# Reshaping a minibinder against TonB

The binder covered a stretch of helix and neighboring loops on the energy transducer TonB from Hymenobacter, a surface where aromatic, leucine and proline side chains lay among charged and polar ones. All structures and effects described here came from structure prediction, not measurement, and real binding may differ.

Target sequence, possibly a single domain: MRPHFTGGDAALISYMTKNMHYPDGARQLKVTGKVYIRFILSAAGRITDASVVRGPGGGLNEEALRLVWLMPPWQPGYQRGQAVRVVCTMPIEFQL

Starting minibinder, 94 residues: MIEAEFELLDVREIKEPGFFVVQYIARDVKSGEEFWIGAPVDVNKDGSLDFDEIVIFKLSGDEDLTQDVDLNSEFLNQLKPKIRKIIKETLKKQ

A model of the two together, with the target as the first chain:
Amino acid sequence: MRPHFTGGDAALISYMTKNMHYPDGARQLKVTGKVYIRFILSAAGRITDASVVRGPGGGLNEEALRLVWLMPPWQPGYQRGQAVRVVCTMPIEFQL
Amino acid sequence: MIEAEFELLDVREIKEPGFFVVQYIARDVKSGEEFWIGAPVDVNKDGSLDFDEIVIFKLSGDEDLTQDVDLNSEFLNQLKPKIRKIIKETLKKQ
């Protein structure tokens, strides 16, 4: 069973909306786009590692990392009935 | 004013871009309601700490309460001295 953000996709969207801080420099230079973050979820659903796979830069990569590191625990992934460590990749989109 | 107990879950230094994340469970003593808290903290060159808004997630019903300004301020004010102590101890071990 795949892991999912606690509360599902609606809660994830709400988290992003409520917690994203568009960096001032990126806003001034009109830098937009998707940052792809690879992260690891522990068997307890906690973020234990996160890195940028690809992103537009300009401060957006750093804000995306902050958002991932501040996430509450996810519902963990399961394999053969046991919670397991899972590697995930997620796009975080920045629009003006 | 919320009377809350705080349980430390994790202290993590994120070297790039350079900040700490401190995580707690807060439990409202009167209601028993529990909240997950993520606190981002920057360390300035002079060693002082800059606190930003914490992330607050109500565990019963999976509700993000970060934008509840009064709750955010209340929890953050109670957590600041605890977080300063923990970060100071973490930096000593380096």

The binder met this surface mainly with its strands. Each round applied one or more swaps to the working design, the best so far, and swaps were carried forward only where stated.

## 1. p.Pro40Gln

The binder's Pro40, in its third strand, rested against target Leu70. The prediction for p.Pro40Gln with TonB was unfavorable. No reliable binding arrangement emerged, perhaps because a flexible, polar amide suited the leucine less well than a compact hydrocarbon ring.

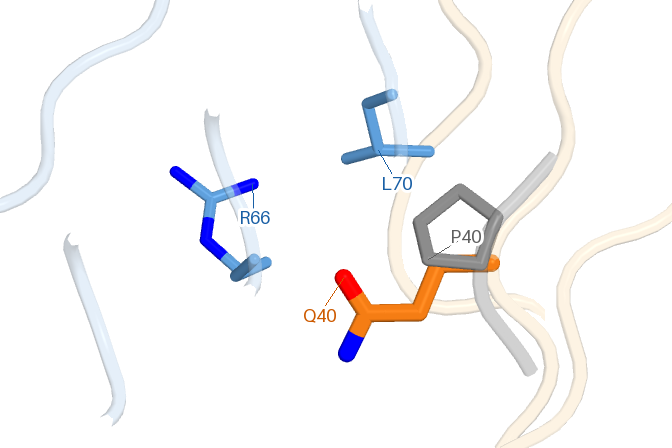
The p.Pro40Gln swap near target Arg66 and Leu70, with the old side chain gray, the new one orange and target residues blue. Dashes in these pictures mark polar contacts in a single prediction; the text follows the consensus of the predictions, so the two can differ.

## 2. p.Asp52Tyr + p.Asp64Glu

Binder loop residue Asp52 grazed target His21, while Asp64, in the sixth strand, hydrogen-bonded to target Lys18 and Asn19. The variant's predicted affinity came out behind that of the working design. Its placement was uncertain; tyrosine's bulk or glutamate's extra reach could have upset this polar edge.

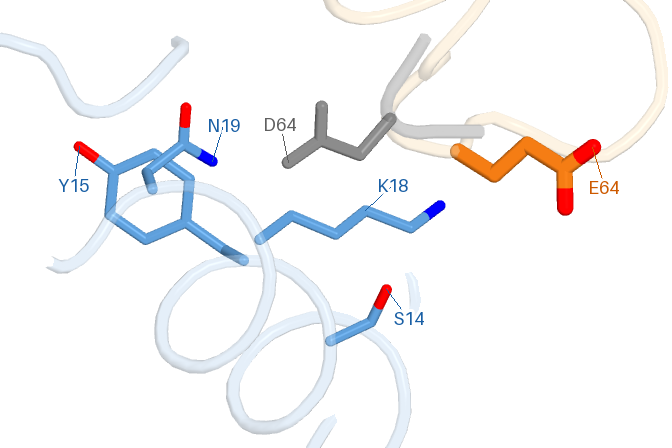
The p.Asp64Glu swap, overlaid on the earlier pose, near target Lys18 and Asn19.

## 3. p.Phe75Leu

Phe75, in the binder's first helix, had no lasting contact with TonB. Taking on leucine was predicted to leave binding about unchanged. Leucine also stayed off the interface, which probably explained the tolerance, although binder Gln67 lost its hydrogen bond to the backbone of target Lys18.

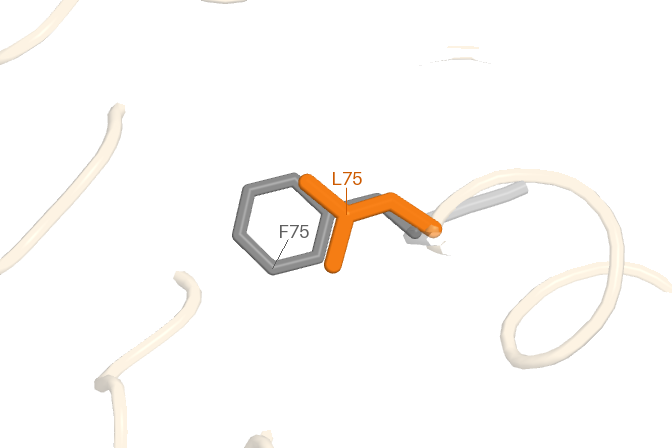
The p.Phe75Leu swap, with no target residue close enough to draw.

## 4. p.Asp62His

Asp62, in the binder's sixth strand, lay against target Thr6 and Gly7. With histidine present, the modelled grip held about steady. His62 kept the Thr6 contact, suggesting that a negative charge was dispensable here. Elsewhere, binder Arg12 gained a hydrogen bond to the backbone of target Thr48.

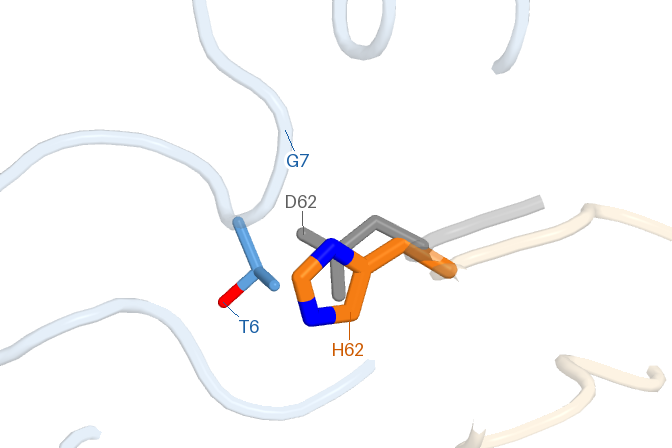
The p.Asp62His swap beside target Thr6 and Gly7.

## 5. p.Phe19Tyr + p.Phe57Leu

Binder Phe19, in the second strand, brushed target Arg66, and Phe57, in the fifth, nestled against target Phe5 and Pro72. The variant was expected to bind less avidly than the working design. It could not be placed with confidence. Losing the aromatic ring at position 57 was a plausible cause, though the added hydroxyl at 19 could not be excluded.

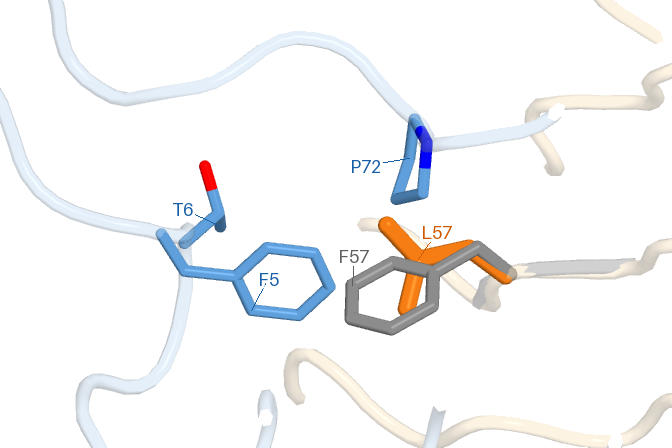
The p.Phe57Leu swap, overlaid on the earlier pose, near target Phe5 and Pro72.

## 6. p.Ile14Phe

Ile14, in the binder's first strand, leaned on target Trp69. The pairing of p.Ile14Phe with TonB was computed to be unfavorable. The complex was poorly defined, and the larger, rigid ring may have fitted badly where a branched aliphatic side chain had sat.

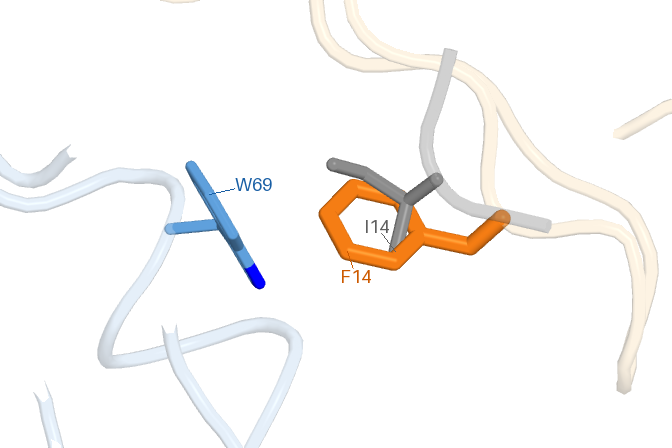
The p.Ile14Phe swap beside target Trp69.

## 7. p.Gln23Trp + p.Pro40Met

Binder Gln23, in the second strand, skimmed target Arg46 and Trp69, while Pro40 met target Leu70. Set against the working design, the variant fell behind in predicted affinity. No trustworthy pose was found. Pro40 had now been replaced in two unfavorable variants, hinting that its shape mattered, but the bulky tryptophan might also have interfered.

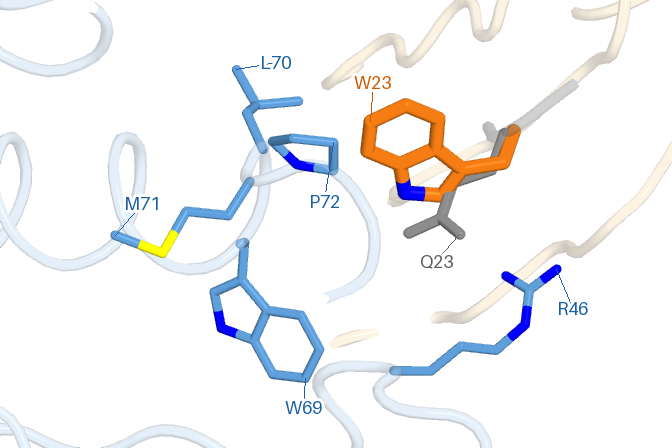
The p.Gln23Trp swap near target Arg46, Trp69 and Leu70.

## 8. p.Gln23Arg + p.Thr66Ser

Binder Gln23 scarcely reached target Arg46 and Trp69, whereas loop residue Thr66 hydrogen-bonded to target Asn19. Adopting these swaps brought a large predicted improvement in binding, and the variant became the working design.

Arg23 hydrogen-bonded to the backbone of target Ile47 and lay against Trp69, while Ser66 made no persistent contact. Binder Leu9, Lys15 and Val21 gained contacts with target Arg46, Glu62 and Trp69, respectively. Arginine can reach a backbone carbonyl while resting along an aromatic ring, a likely benefit, although neither swap was tested alone.

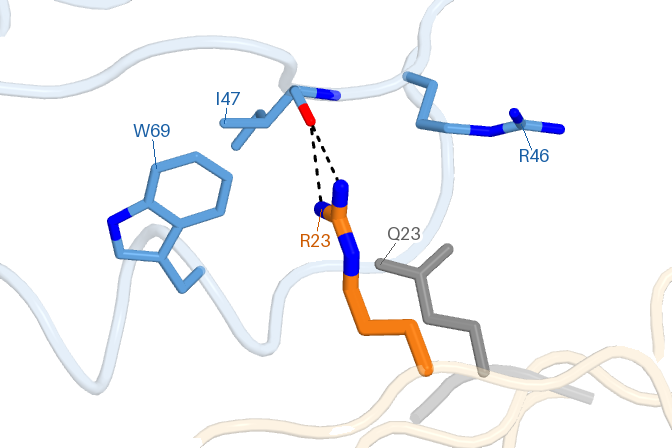
The p.Gln23Arg swap among target Arg46, Ile47 and Trp69.

## 9. p.Asn72Gln

Asn72, in the binder's first helix, did not engage TonB consistently. With glutamine in its place, the computed hold stayed much the same. Gln72 found no regular partner either, so lengthening the amide side chain probably mattered little.

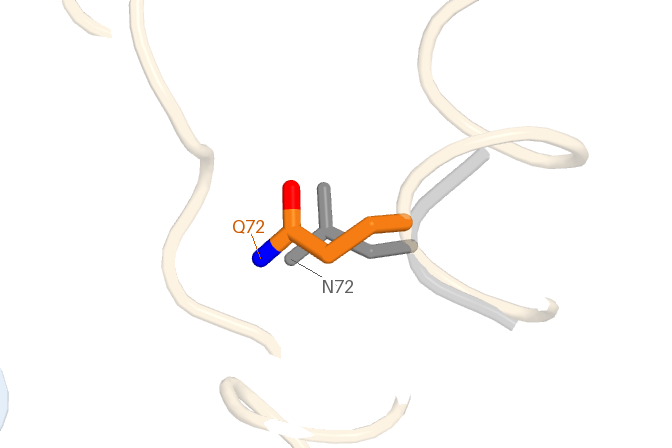
The p.Asn72Gln swap, with no target residue within drawing range.

## 10. p.Arg12Lys + p.Trp36Leu

Binder Arg12, in the first strand, touched target Trp69. Binder Trp36, in the third, covered target Met71, Pro72 and Pro73 and hydrogen-bonded to the backbone of Leu70 and Met71. The variant was expected to bind less avidly than the working design.

Lys12 still touched Trp69, but Leu36 kept only the prolines. Leucine lacks both the broad face and the hydrogen bond donor of an indole ring, which offered a likely explanation without ruling out the lysine.

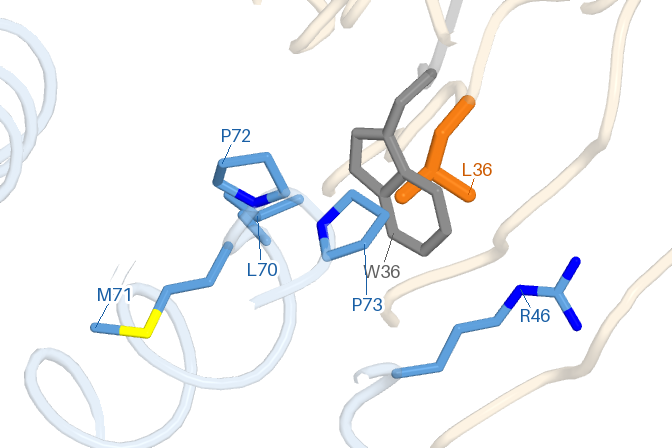
The p.Trp36Leu swap near target Leu70, Met71, Pro72 and Pro73.

## 11. p.Leu59Met + p.Asp64Pro

Binder loop residue Leu59 had no stable partner, and Asp64 now only grazed target Lys18 and Asn19. The predicted effect on binding to TonB was about neutral. Met59 stayed unengaged, while Pro64 settled against target Thr6 and Pro72. Gains may have offset losses, which included the contact between binder Val21 and target Leu70.

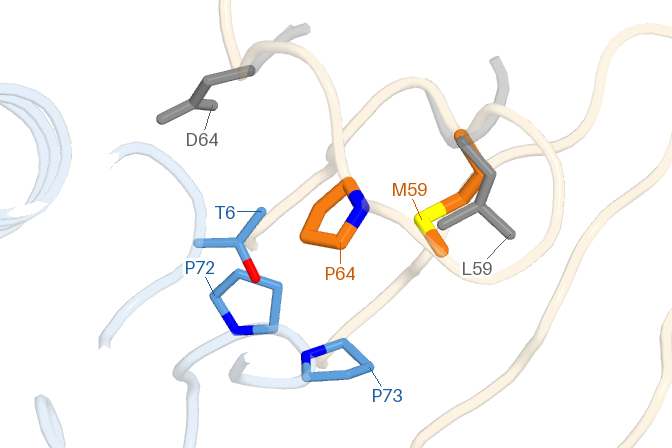
The p.Leu59Met + p.Asp64Pro swaps near target Thr6, Pro72 and Pro73, with the old binder overlaid on the new pose.

## 12. p.Arg12Leu + p.Val21Met

Binder Arg12 and second-strand Val21 both rested on target Trp69, with Val21 also meeting Leu70. The variant's computed affinity came out far behind the working design's.

The new side chains kept those partners, but binder Arg23 left target Trp69, and binder Trp36 lost its hydrogen bond to the Leu70 backbone. The longer methionine may have crowded its neighbors, though the contacts did not fully explain so large a drop.

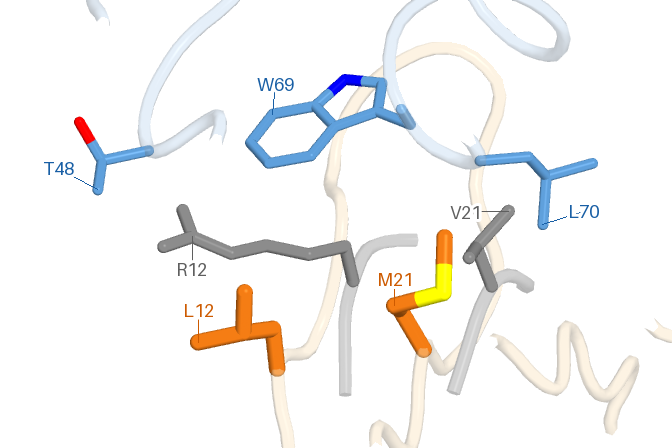
The p.Arg12Leu + p.Val21Met swaps near target Thr48, Trp69 and Leu70.

## 13. p.Arg23Glu

Binder Arg23 bonded to the backbone of target Ile47 and lay along Trp69. Reversing its charge produced essentially no change in predicted binding. The binder adopted a different pose, however, in which Glu23 formed a salt bridge with target Arg38. The tie therefore did not show that glutamate could fill arginine's original role.

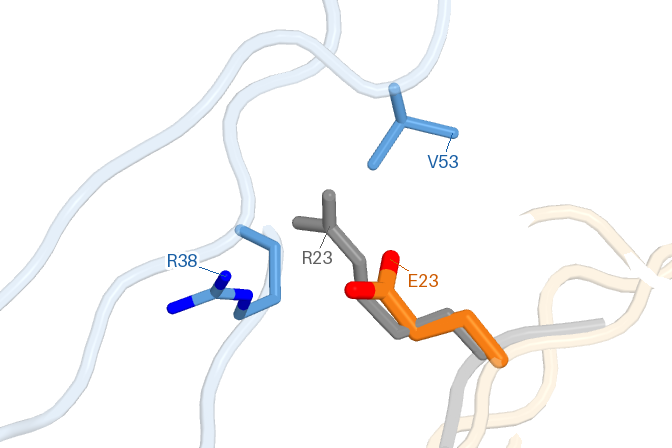
The p.Arg23Glu swap near target Arg38 and Val53, with the old binder overlaid on the new pose.

## 14. p.Lys15Glu + p.Trp36Leu

Binder loop residue Lys15 touched target Glu62, and Trp36 engaged the target from Leu70 to Pro73. With both swaps present, the modelled hold loosened greatly. No dependable arrangement remained. Placing an acid near Glu62 may have added repulsion to the loss of the indole.

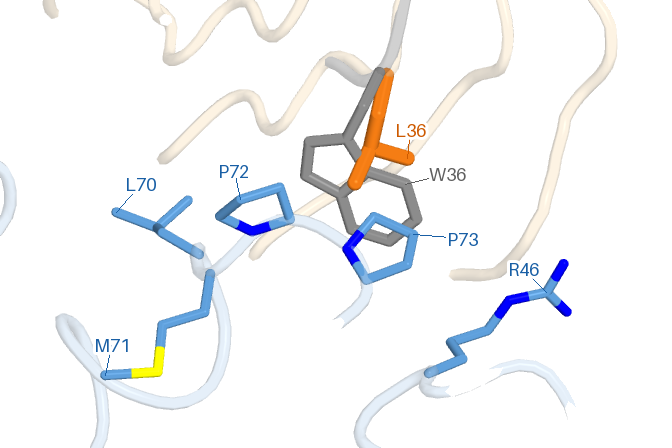
The p.Trp36Leu swap, overlaid on the earlier pose, near target Met71, Pro72 and Pro73.

## 15. p.Pro17Ala

Pro17, in a binder loop, had no sustained target contact in the working design. The alanine variant was expected to bind more avidly, and it became the new working design.

Ala17 touched target Glu62 in place of binder Lys15, and binder Glu16 reached target Leu65, although Trp36 gave up its bond to the target's Leu70 backbone. Removing proline's backbone constraint perhaps let the loop settle against the target helix.

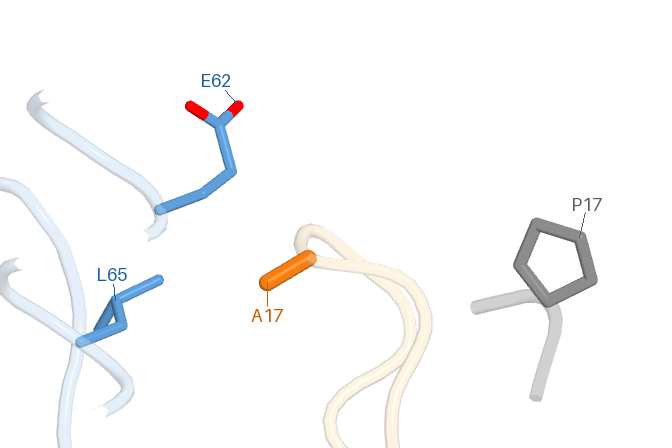
The p.Pro17Ala swap near target Glu62 and Leu65, with the old binder overlaid on the new pose.

## 16. p.Trp36Val

Binder Trp36 lay across target Met71, Pro72 and Pro73. The prediction for p.Trp36Val with TonB was strongly unfavorable. The binder had no well-defined placement. This swap isolated position 36 and suggested that a small hydrophobic group could not replace a broad aromatic face against the proline rings.

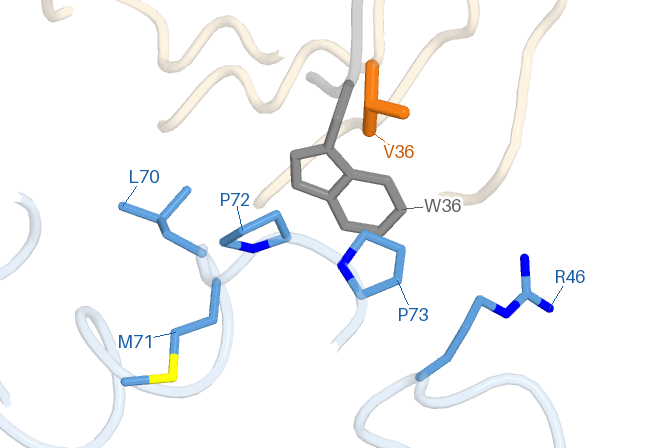
The p.Trp36Val swap beside target Met71, Pro72 and Pro73.

## 17. p.Ala17Gln + p.Asp64Asn

Binder Ala17 met target Glu62, and Asp64 was again hydrogen-bonded to target Lys18 and Asn19. In predicted affinity, the variant trailed the working design by a wide margin.

The pose shifted, leaving Gln17 against target Leu65 and Asn64 just brushing target Thr6. Extra bulk in the loop, loss of the negative charge near Lys18, or both may have displaced the binder.

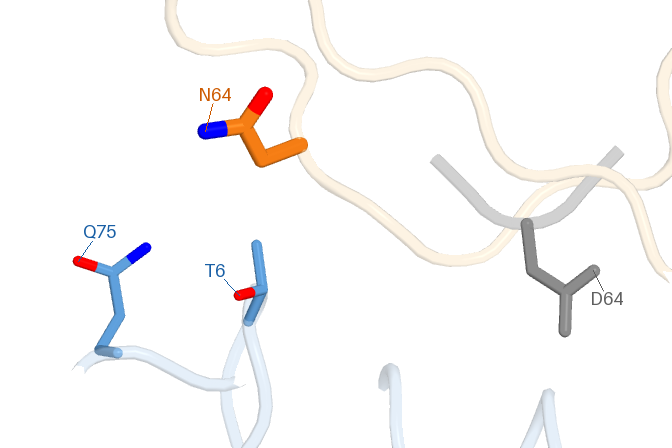
The p.Asp64Asn swap near target Thr6 and Gln75, with the old binder overlaid on the new pose.

## 18. p.Arg12Pro + p.Phe57Met

Binder Arg12 now bonded to the backbone of target Thr48 besides touching Trp69, and Phe57 met target Phe5 and Pro72. Taking on these swaps meant a large predicted loss of binding. The model gave no convincing complex. Proline, which lacks a backbone amide hydrogen, could have disrupted the strand, while methionine removed an aromatic ring.

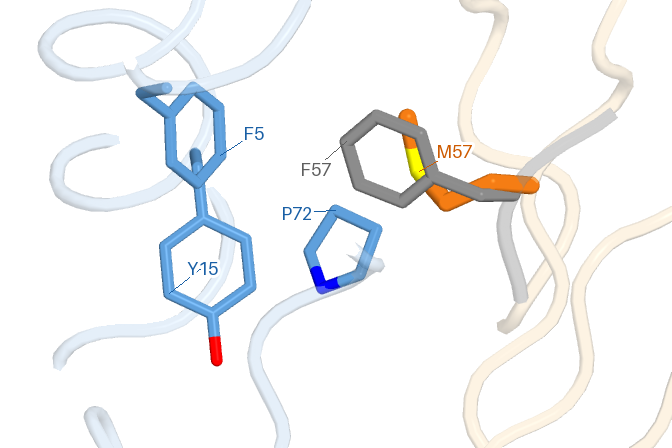
The p.Phe57Met swap near target Phe5, Tyr15 and Pro72.

## 19. p.Phe19Thr + p.Phe57Trp

Binder Phe19 rested on target Arg66, and Phe57 on target Phe5 and Pro72. With the pair in place, the computed hold tightened greatly, and both swaps were kept.

Thr19 and Trp57 retained the same partners, while binder Ile14 moved from target Trp69 to Glu62, Leu65 and Arg66. The smaller threonine may have made room along the helix, and tryptophan may have covered its patch more fully, but their contributions were not separated.

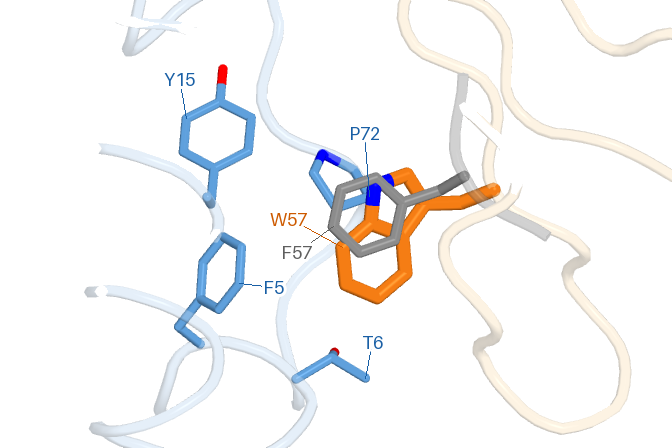
The p.Phe57Trp swap among target Phe5, Thr6, Tyr15 and Pro72.

## The resulting design and the preferences of TonB

The best design overall carried p.Pro17Ala + p.Phe19Thr + p.Gln23Arg + p.Phe57Trp + p.Thr66Ser. Its interface was confidently modelled, and it was predicted to bind far better than the starting binder.

Final sequence: MIEAEFELLDVREIKEAGTFVVRYIARDVKSGEEFWIGAPVDVNKDGSLDFDEIVIWKLSGDEDLSQDVDLNSEFLNQLKPKIRKIIKETLKKQ

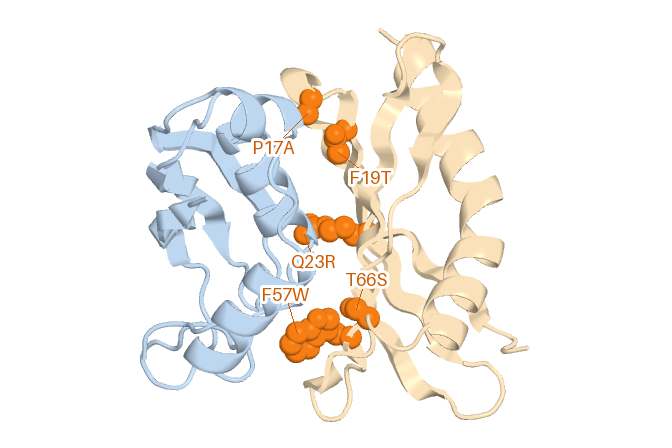
The whole final complex, with the target pale blue, the binder pale orange and side chains that differ from the start as orange spheres.

The predictions favored large aromatic side chains against the target's loops: tryptophan at binder position 36 over Met71, Pro72 and Pro73, and tryptophan at 57 beside Phe5, the latter tested only with threonine at 19. Along the target helix from Glu62 to Leu70, they favored a binder face of modest side chains, comprising Ile14, Ala17, Thr19, Val21, Pro40 and the untested Val55.

Polar groups completed the modelled interface. Binder Arg12 and Arg23 flanked target Trp69 and bonded to the backbone of Thr48 and Ile47, respectively. Binder Asp64 formed a salt bridge with target Lys18, although proline had been tolerated at 64 in one paired swap.

The clearest changes to avoid, on these predictions, were shrinking binder Trp36, placing phenylalanine at 14 and placing glutamine at 40. Paired swaps also cautioned, less directly, against replacing Arg12, enlarging Val21, putting an acid at 15 or giving up the aromatic ring at 57.